Student: The target is a PilZ domain-containing protein from a Gammaproteobacteria bacterium: MQMSATENSTQEMRGHSRVEVSEVIRVINRQTGMELGRLVNISDEGFMLLGSQPVSEDNILQLSLEFESGENNTSPIQIGVESLWCHSSNDQTQYWSGFYIIDISDEDLERVRHLTG

The starting antibody Fv, numbered sequentially along each chain, is: VH: EVQLQESGPSLVKPSQTLSLTCSVTGDSVTSDFWSWIRKFPGNKLEYMGYIDKLGRTYYHPSLKSRISITRDTSKNQYYLQLNSVTTEDTATYYCASSRRDVWGAGTTVTVSS VL: DIVLTQSPATLSVTPGDSVSLSCRASQSVEIFLHWYQQKSHESPRLLIKYTNERLSGIPSRFSGSGSGTDFTLSINSVETEDFGMYFCQQTFLEPPTFGGGTKLEIK

In silico complex, binder last:
């Protein structure tokens, strides 16, 4: 049986009380330059994004969390992740995706913690 | 096919530590997120926490001071410890796979003097 | 914590009736609302994930609807094996939380 998005959604990304993100933060694949979507919630163990394209599950990705351009020049947060699940909206125009953080610098981890708190 | 089996005592005295084991077959205990959930008398369900693929843990805030979830990769098992139990911890305890809708059969634990 | 309120607490019906079970969230959970069935002496069984996605092997008489804060599980033409407890669960924010359940029982 393929990994259920429900089971992953119920259990993953929950280490430090996931918090909704008030800022617009874009999630970029560092290897391809493609924007995967915008950050919806985050903890120091994982995050959820919403985008217009599906994300393949069970892949290791190198991502960048990039703050909205033109508003501030805060440097990107760089993370290595595993893609865990992807679920489409009913009309299949949007996709929710969940990610598990597996590699992050201590400096960037502290920045993630400040986003939540 | 993944199967989960809870084991441990059915009776624990107040102030003691409740210790439960979940034996995992059909998958590695390092390949998934593994959870503990309990059901109280009166049919209230509580998500207690999990251990992830890297061995990191999440705990329900109300339990954080007295819960511990660990694993043993050589035995393919993961464990619940709940310290300083009271009669309010009387419940049926389930282990469950996060990535698959697979639950153990559950084990009923009564906390009583 | 996000509180899920299920109503009614008990629903007494005759096999063949169609029923609706309600789950209301204290704040938006978007689509991250799931439904479980638990029969006596069994572990919970996931029926519906993400509001309306029925799992493989679940009969088509079960369906889910809603969004945000108001969600419904519908059972069209209840069968004798459907009696038991039904729980909703949200997974949008931590901690994941469950509703108090609805008992579906024979009239």
């Amino acid at each position: 049986m393929q990994m259920s998005a429900t089971e992953n959604s119920t259990q993953e990304m929950r280490g430090h009380s996931r918090v909704e993100v008030s800022e617009v933060i874009r999630v970029i694949n560092r290897q391809t330059g493609m924007e995967l979507g915008r950050l919806v919630n985050i903890s120091d163990e994982g995050f959820m994004l919403l985008g217009s394209q599906p994300v393949s599950e069970d892949n290791i990705l190198q991502l960048s969390l990039e703050f909205e351009s033109g508003e501030n020049n805060t440097s990107p947060i760089q993370i290595g992740v595993e893609s865990l699940w992807c679920h489409s909206s009913n009309d299949q125009t949007q996709y929710w995706s969940g990610f598990y953080i597996i590699d992050i610098s201590d400096e960037d981890l502290e920045r993630v913690r400040h986003l939540t708190g | 096919e993944v199967q989960l089996q809870e084991s441990g005592p059915s009776l624990v005295k107040p102030s003691q530590t409740l210790s439960l084991t979940c034996s995992v077959t059909g998958d590695s205990v390092t390949s998934d997120f593994w959870s503990w959930i309990r059901k109280f008398p009166g049919n209230k369900l509580e998500y207690m926490g999990y251990i992830d693929k890297l061995g990191r843990t999440y705990y329900h805030p109300s339990l954080k001071s007295r819960i511990s979830i660990t694993r043993d990769t050589s035995k393919n098992q993961y464990y619940l410890q709940l310290n300083s139990v009271t009669t309010e911890d009387t419940a049926t305890y389930y282990c469950a796979s996060s990535r698959r809708d697979v639950w153990g059969a559950g084990t009923t634990v009564t906390v009583s003097s | 914590d996000i509180v899920l309120t299920q109503s009614p607490a008990t629903l007494s019906v005759t096999p063949g009736d169609s029923v609706s079970l309600s789950c209301r969230a204290s704040q938006s959970v978007e689509i991250f609302l799931h439904w479980y069935q638990q029969k006596s002496h069994e572990s919970p069984r996931l029926l519906i994930k993400y509001t309306n996605e029925r799992l493989s092997g679940i009969p088509s008489r079960f369906s889910g609807s809603g969004s945000g804060t108001d969600f419904t599980l519908s059972i069209n033409s209840v069968e004798t094996e459907d009696f038991g407890m039904y729980f909703c669960q949200q997974t949008f924010l931590e901690p994941p939380t469950f509703g108090g359940g609805t008992k579906l029982e024979i009239k």

Tutor: Every structure and binding effect here is a model's prediction, plausible but unmeasured.

Student: What do heavy-chain F33I, D52G and K53H do?

Tutor: Predicted binding is far weaker, and the mutant cannot be placed reliably. All three original side chains lie against target Tyr100, with heavy-chain Asp52 hydrogen-bonding to it and heavy-chain Lys53 also salt-bridging target Glu82. Disrupting that cluster probably explains the drop.

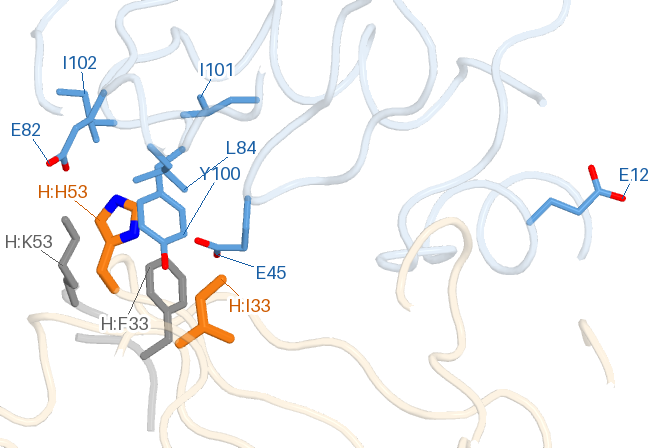
Heavy-chain K53H and F33I near target Glu82, Leu84 and Tyr100, with old side chains gray, new ones orange and target residues blue. Throughout, dashed lines are the polar contacts of just the one model drawn; only those that persist from model to model count as bonds in the text.

Student: What about heavy-chain D101H with light-chain N52Y and E94F?

Tutor: Predicted affinity is much lower, with no dependable complex. Originally, light-chain Asn52 hydrogen-bonds to target Asn90 and light-chain Glu94 to the backbone of target Arg18, while heavy-chain Asp101 only grazes the target. Bulky rings may suit those polar contacts poorly.

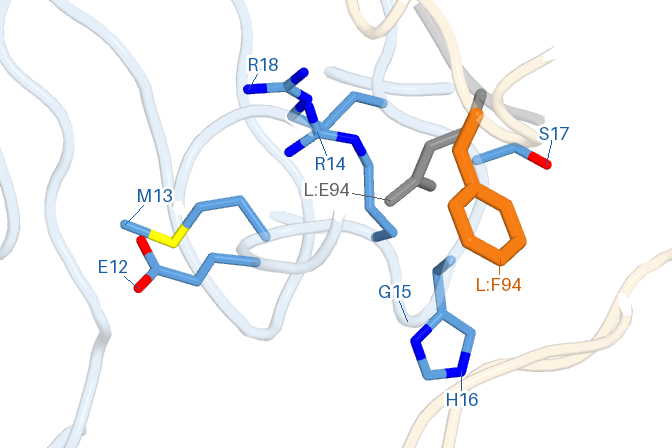
Light-chain E94F, overlaid on the earlier pose, near target Ser17 and Arg18.

Student: And heavy-chain R56Q and D101Y?

Tutor: The predicted effect is strongly negative. Heavy-chain Arg56 rests against target Glu45 and Tyr100, hydrogen-bonding to that tyrosine and the target's Ile101 backbone. Shorter, uncharged glutamine may not sustain this network, though the mutant's placement is too uncertain to tell.

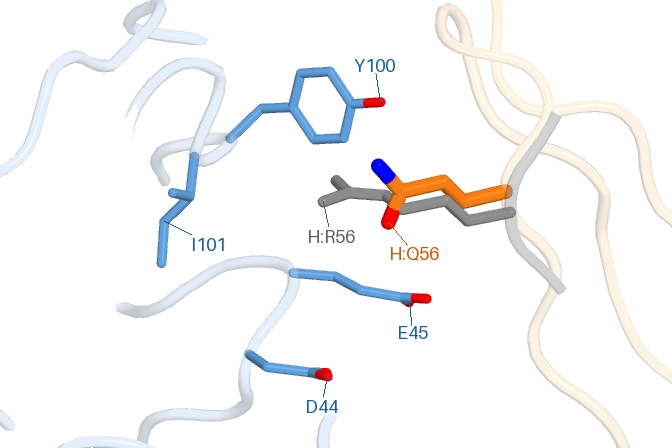
Heavy-chain R56Q near target Glu45, Tyr100 and Ile101.

Student: How do heavy-chain K53R and light-chain E30Q fare?

Tutor: Predicted binding is about unchanged, so the start remains the working design. Arginine preserves the positive charge and the contacts with target Glu82 and Tyr100, while glutamine only brushes target Trp96. The pose shifts, and light-chain Thr91 loses its backbone hydrogen bond to target Arg18.

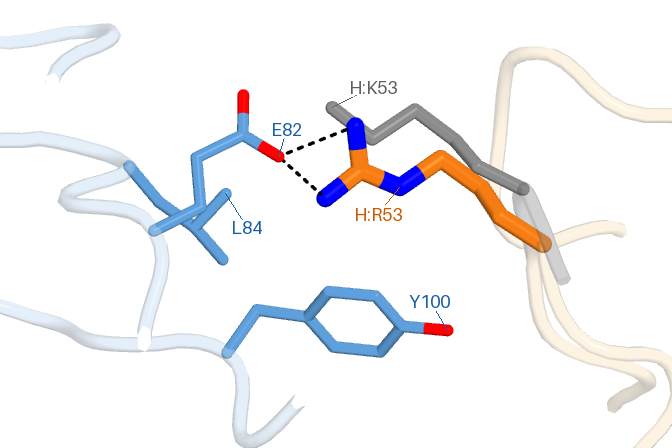
Heavy-chain K53R near target Glu82 and Tyr100.

Student: What happens with heavy-chain Y50N and light-chain I31R?

Tutor: Predicted affinity is far lower, and no clear pose emerges. The tyrosine hydrogen-bonds to target Glu45, and the isoleucine sits against target His87 and Trp96. Asparagine may fall short, while arginine puts charge into a largely nonpolar contact.

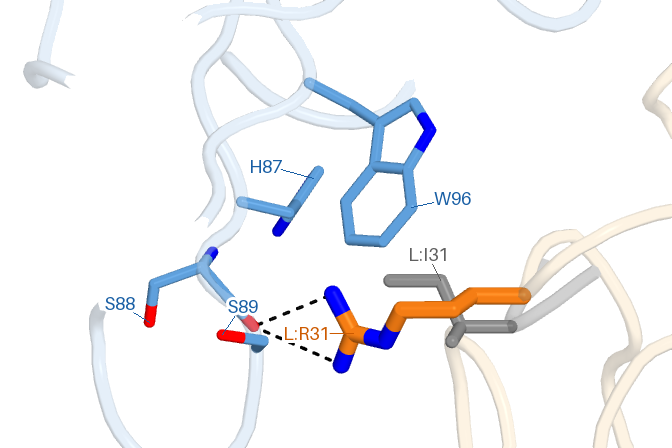
Light-chain I31R near target His87 and Trp96.

Student: And heavy-chain D101Y with light-chain E94Y?

Tutor: This mutant has much weaker predicted binding and no trustworthy geometry. Light-chain Glu94 nestles against target Ser17 and Arg18, where a ring may fit badly. However, each mutant replacing heavy-chain Asp101 has also suffered, so either swap could be responsible.

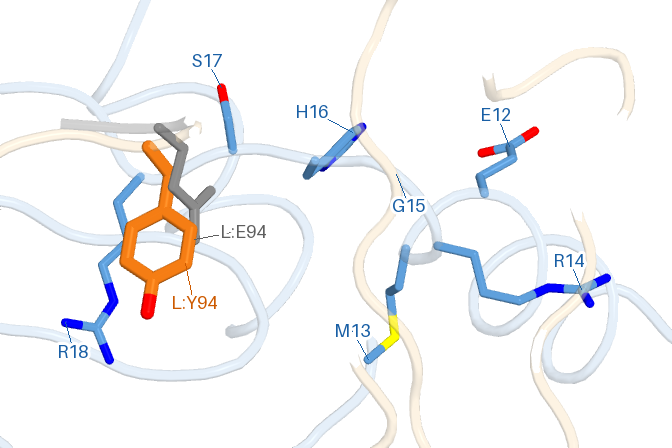
Light-chain E94Y near target Ser17 and Arg18.

Student: What of heavy-chain F33Y and S98R with light-chain K49R?

Tutor: The predicted effect is sharply negative. Heavy-chain Phe33 meets target Leu84 and Tyr100, while the other two positions have little target contact. Every swap adds bulk, so crowding is possible, but there is no reliable pose to confirm it.

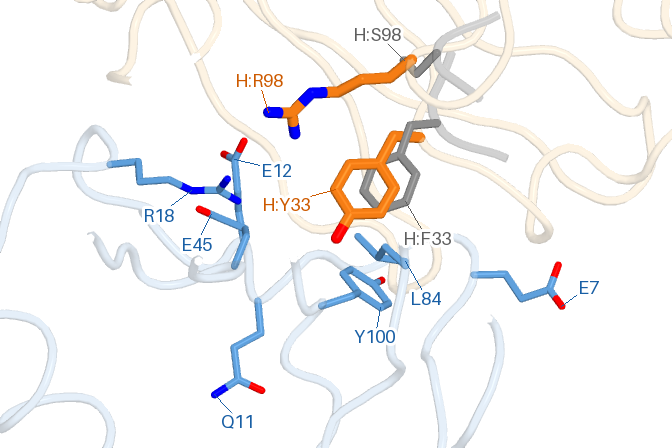
Heavy-chain F33Y and S98R near target Glu45, Leu84 and Tyr100.

Student: How about heavy-chain F33L with light-chain E30K and K49L?

Tutor: Predicted binding is far weaker, and the docking is unresolved. The swaps remove a ring beside target Tyr100, reverse a charge beside target Trp96 and neutralize a framework lysine. Their effects cannot be separated.

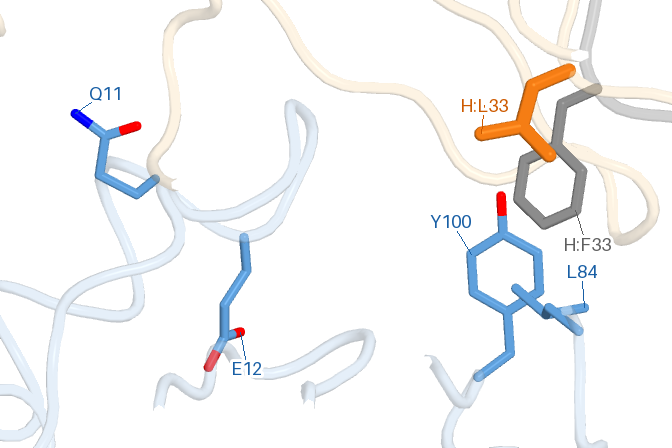
Heavy-chain F33L near target Leu84 and Tyr100.

Student: And heavy-chain R99L with light-chain F92T?

Tutor: Much lower predicted affinity follows, without a credible pose. Leucine cannot reproduce the arginine's salt bridge to target Asp58, and threonine offers less surface than phenylalanine to target Glu20 and Val40. Either loss may matter.

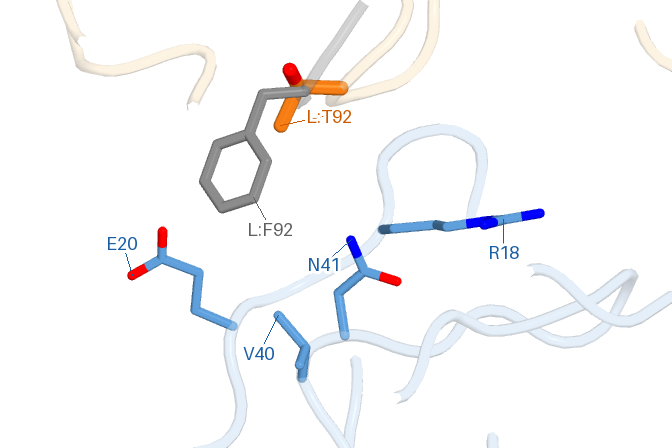
Light-chain F92T near target Glu20 and Val40.

Student: What do heavy-chain S35R and L54G with light-chain I31V give?

Tutor: A large negative predicted effect, with the placement uncertain. Glycine removes a side chain touching target Tyr100 and Ile102, and valine trims one touching target His87 and Trp96. Lost packing may contribute, as may arginine's bulk at heavy-chain 35, originally without steady target contact.

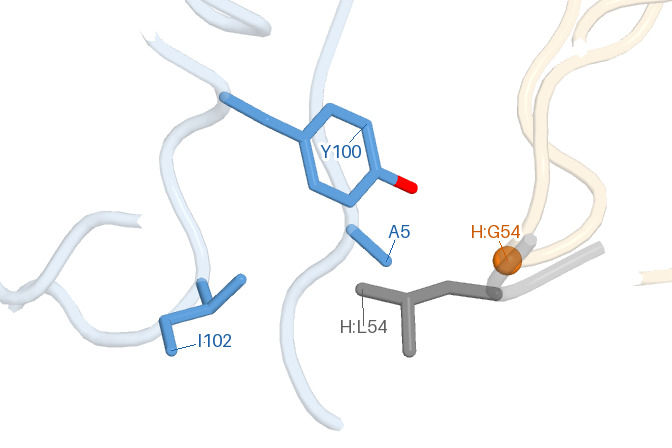
Heavy-chain L54G near target Tyr100 and Ile102.

Student: What about heavy-chain T57V and Y59G?

Tutor: Predicted affinity is higher, and this becomes the working design. Threonine only skims the target, whereas valine settles against target Met13, a suitable nonpolar partner. Heavy-chain 59 has no steady contact either way. The pose shifts: heavy-chain Tyr58 hydrogen-bonds to target Ser17, and light-chain Glu94 gains a backbone hydrogen bond with target Arg18 as light-chain Thr91 loses its own. Neither swap earns sole credit.

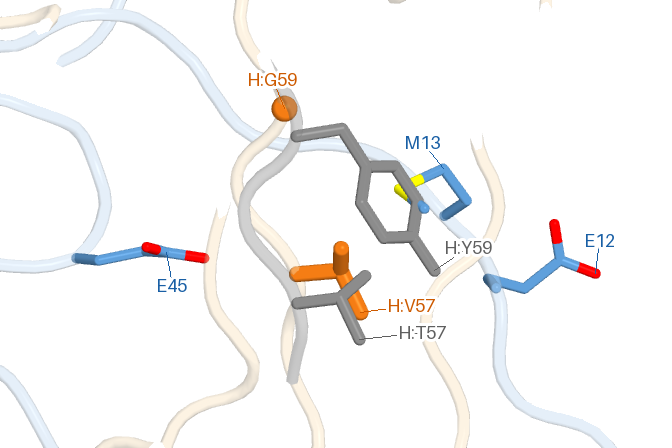
Heavy-chain T57V and Y59G near target Met13 and Glu45.

Student: And heavy-chain V57T with light-chain T91L and E94R?

Tutor: Predicted binding is much weaker, with no settled pose. In the working design, light-chain Glu94 salt-bridges target Arg18, which arginine could repel. The valine against target Met13 also goes, and leucine adds bulk near target Met48.

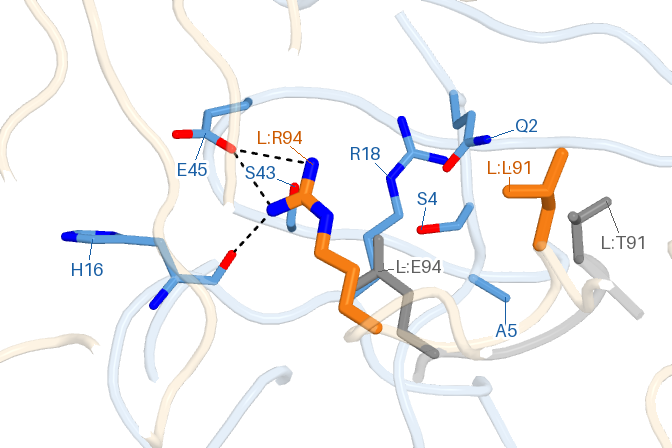
Light-chain E94R and T91L near target His16 and Arg18.

Student: How do heavy-chain R99N and light-chain E30D and E94D fare?

Tutor: Predicted affinity is far lower, and the new contacts are unclear. Asparagine cannot keep the salt bridge to target Asp58. Both aspartates retain their charge but may be too short for target Trp96 and Arg18.

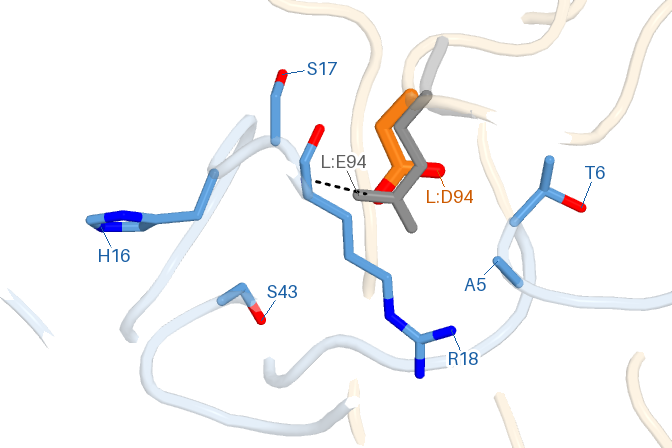
Light-chain E94D near target Ser17 and Arg18.

Student: What happens with heavy-chain G55Y and V57K?

Tutor: The predicted effect is negative. Lysine still touches target Met13 and adds hydrogen bonds to the backbones of target Gln11 and Arg14, while tyrosine makes only glancing contact. Heavy-chain Tyr50 loses its hydrogen bond to target Glu45. These mixed changes do not clearly explain the decline.

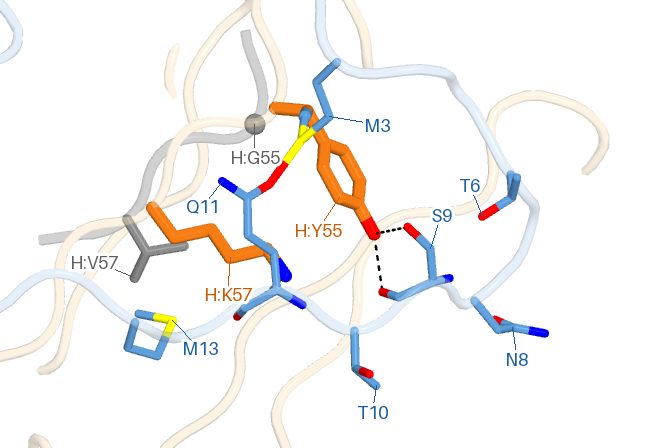
Heavy-chain V57K and G55Y near target Gln11 and Met13.

Student: And heavy-chain V57T with light-chain E94K?

Tutor: Far weaker binding is predicted, with no reliable arrangement. Again a positive charge replaces the acid facing target Arg18, and polar threonine replaces the valine against target Met13. Both could hurt.

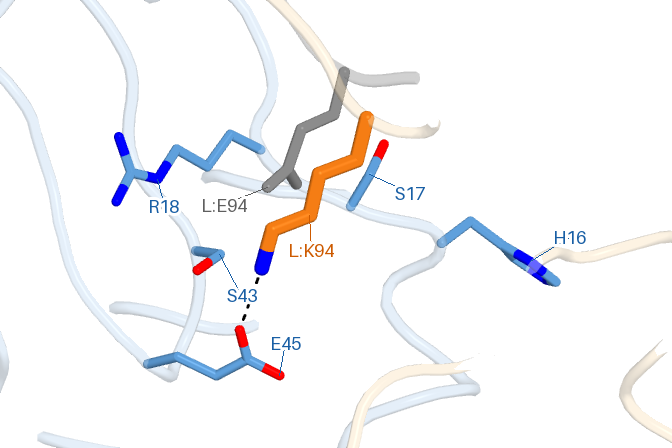
Light-chain E94K near target Ser17 and Arg18.

Student: What about heavy-chain F33K, K53R and Y58W?

Tutor: Predicted binding is stronger, so all three enter the working design. Heavy-chain Lys33 trades contact with target Leu84 and Tyr100 for a salt bridge to target Glu45, perhaps easing that residue's repulsion with heavy-chain Asp52. Heavy-chain Arg53 keeps the bridge to target Glu82 and adds a backbone hydrogen bond to target Tyr100, while tryptophan retains the bond to target Ser17. Contacts with target Arg14 and Asn90 appear elsewhere. Heavy-chain Tyr50 again loses its hydrogen bond, which therefore seems dispensable.

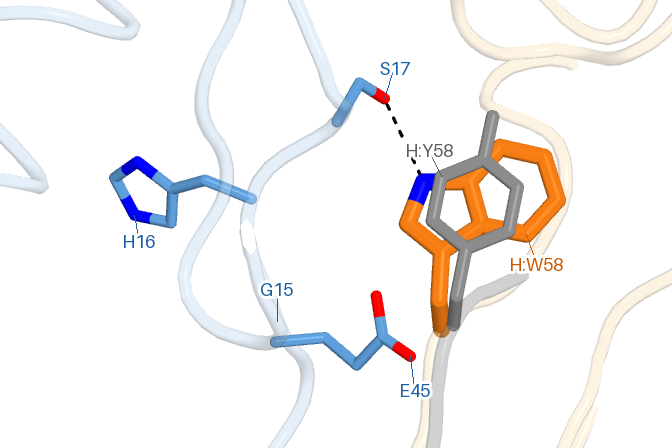
Heavy-chain Y58W near target His16 and Ser17.

Student: And heavy-chain W58Y with light-chain E30Q and F32A?

Tutor: The predicted effect is positive, making this the working design. The restored tyrosine lies against target Ser17 without a hydrogen bond, and glutamine now hydrogen-bonds to target Trp96. Alanine gives up most of phenylalanine's contact with target Met48, Trp85 and Trp96, but light-chain Ile31 and Tyr50 now reach target Trp85, perhaps using the freed space. The recent contacts with target Arg14 and Asn90 disappear. No swap's contribution is isolated.

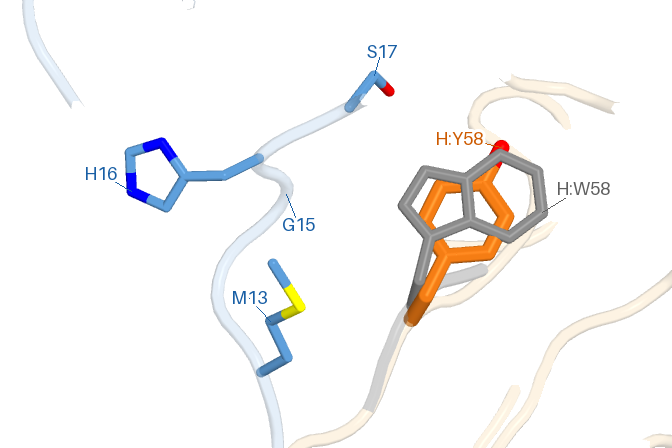
Heavy-chain W58Y near target Met13 and Ser17.

Student: Which design is best overall?

Tutor: This last one, with far higher predicted affinity than the start. It carries heavy-chain F33K, K53R, T57V and Y59G, plus light-chain E30Q and F32A: VH: EVQLQESGPSLVKPSQTLSLTCSVTGDSVTSDKWSWIRKFPGNKLEYMGYIDRLGRVYGHPSLKSRISITRDTSKNQYYLQLNSVTTEDTATYYCASSRRDVWGAGTTVTVSS VL: DIVLTQSPATLSVTPGDSVSLSCRASQSVQIALHWYQQKSHESPRLLIKYTNERLSGIPSRFSGSGSGTDFTLSINSVETEDFGMYFCQQTFLEPPTFGGGTKLEIK

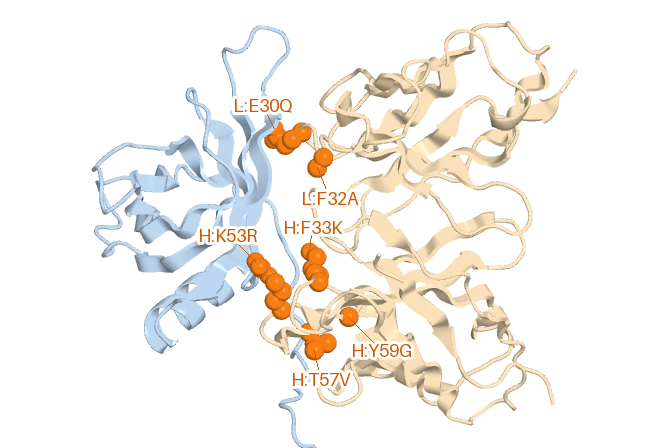
The final complex, with the target pale blue, the binder pale orange and side chains differing from the start as orange spheres.

Student: What does this target want from a binder?

Tutor: On the heavy chain, the predictions favor positive side chains at 33 and 53 for target Glu45 and Glu82, with heavy-chain Asp52, Leu54 and Arg56 surrounding target Tyr100. They also favor a small nonpolar residue at heavy-chain 57 for target Met13 and an aromatic at 58 for target Ser17.

On the light chain, they favor Gln30, Ile31 and Tyr50 against the target's Trp85, His87 and Trp96 patch, with room for a small residue at light-chain 32. Light-chain Phe92 suits target Val40, and light-chain Glu94 suits the target's Ser17 and Arg18 loop.

The predictions discourage replacing that glutamate, shrinking heavy-chain Leu54, Arg56 or light-chain Phe92, and altering heavy-chain Arg99 or Asp101, although each warning rests on swaps made in combination.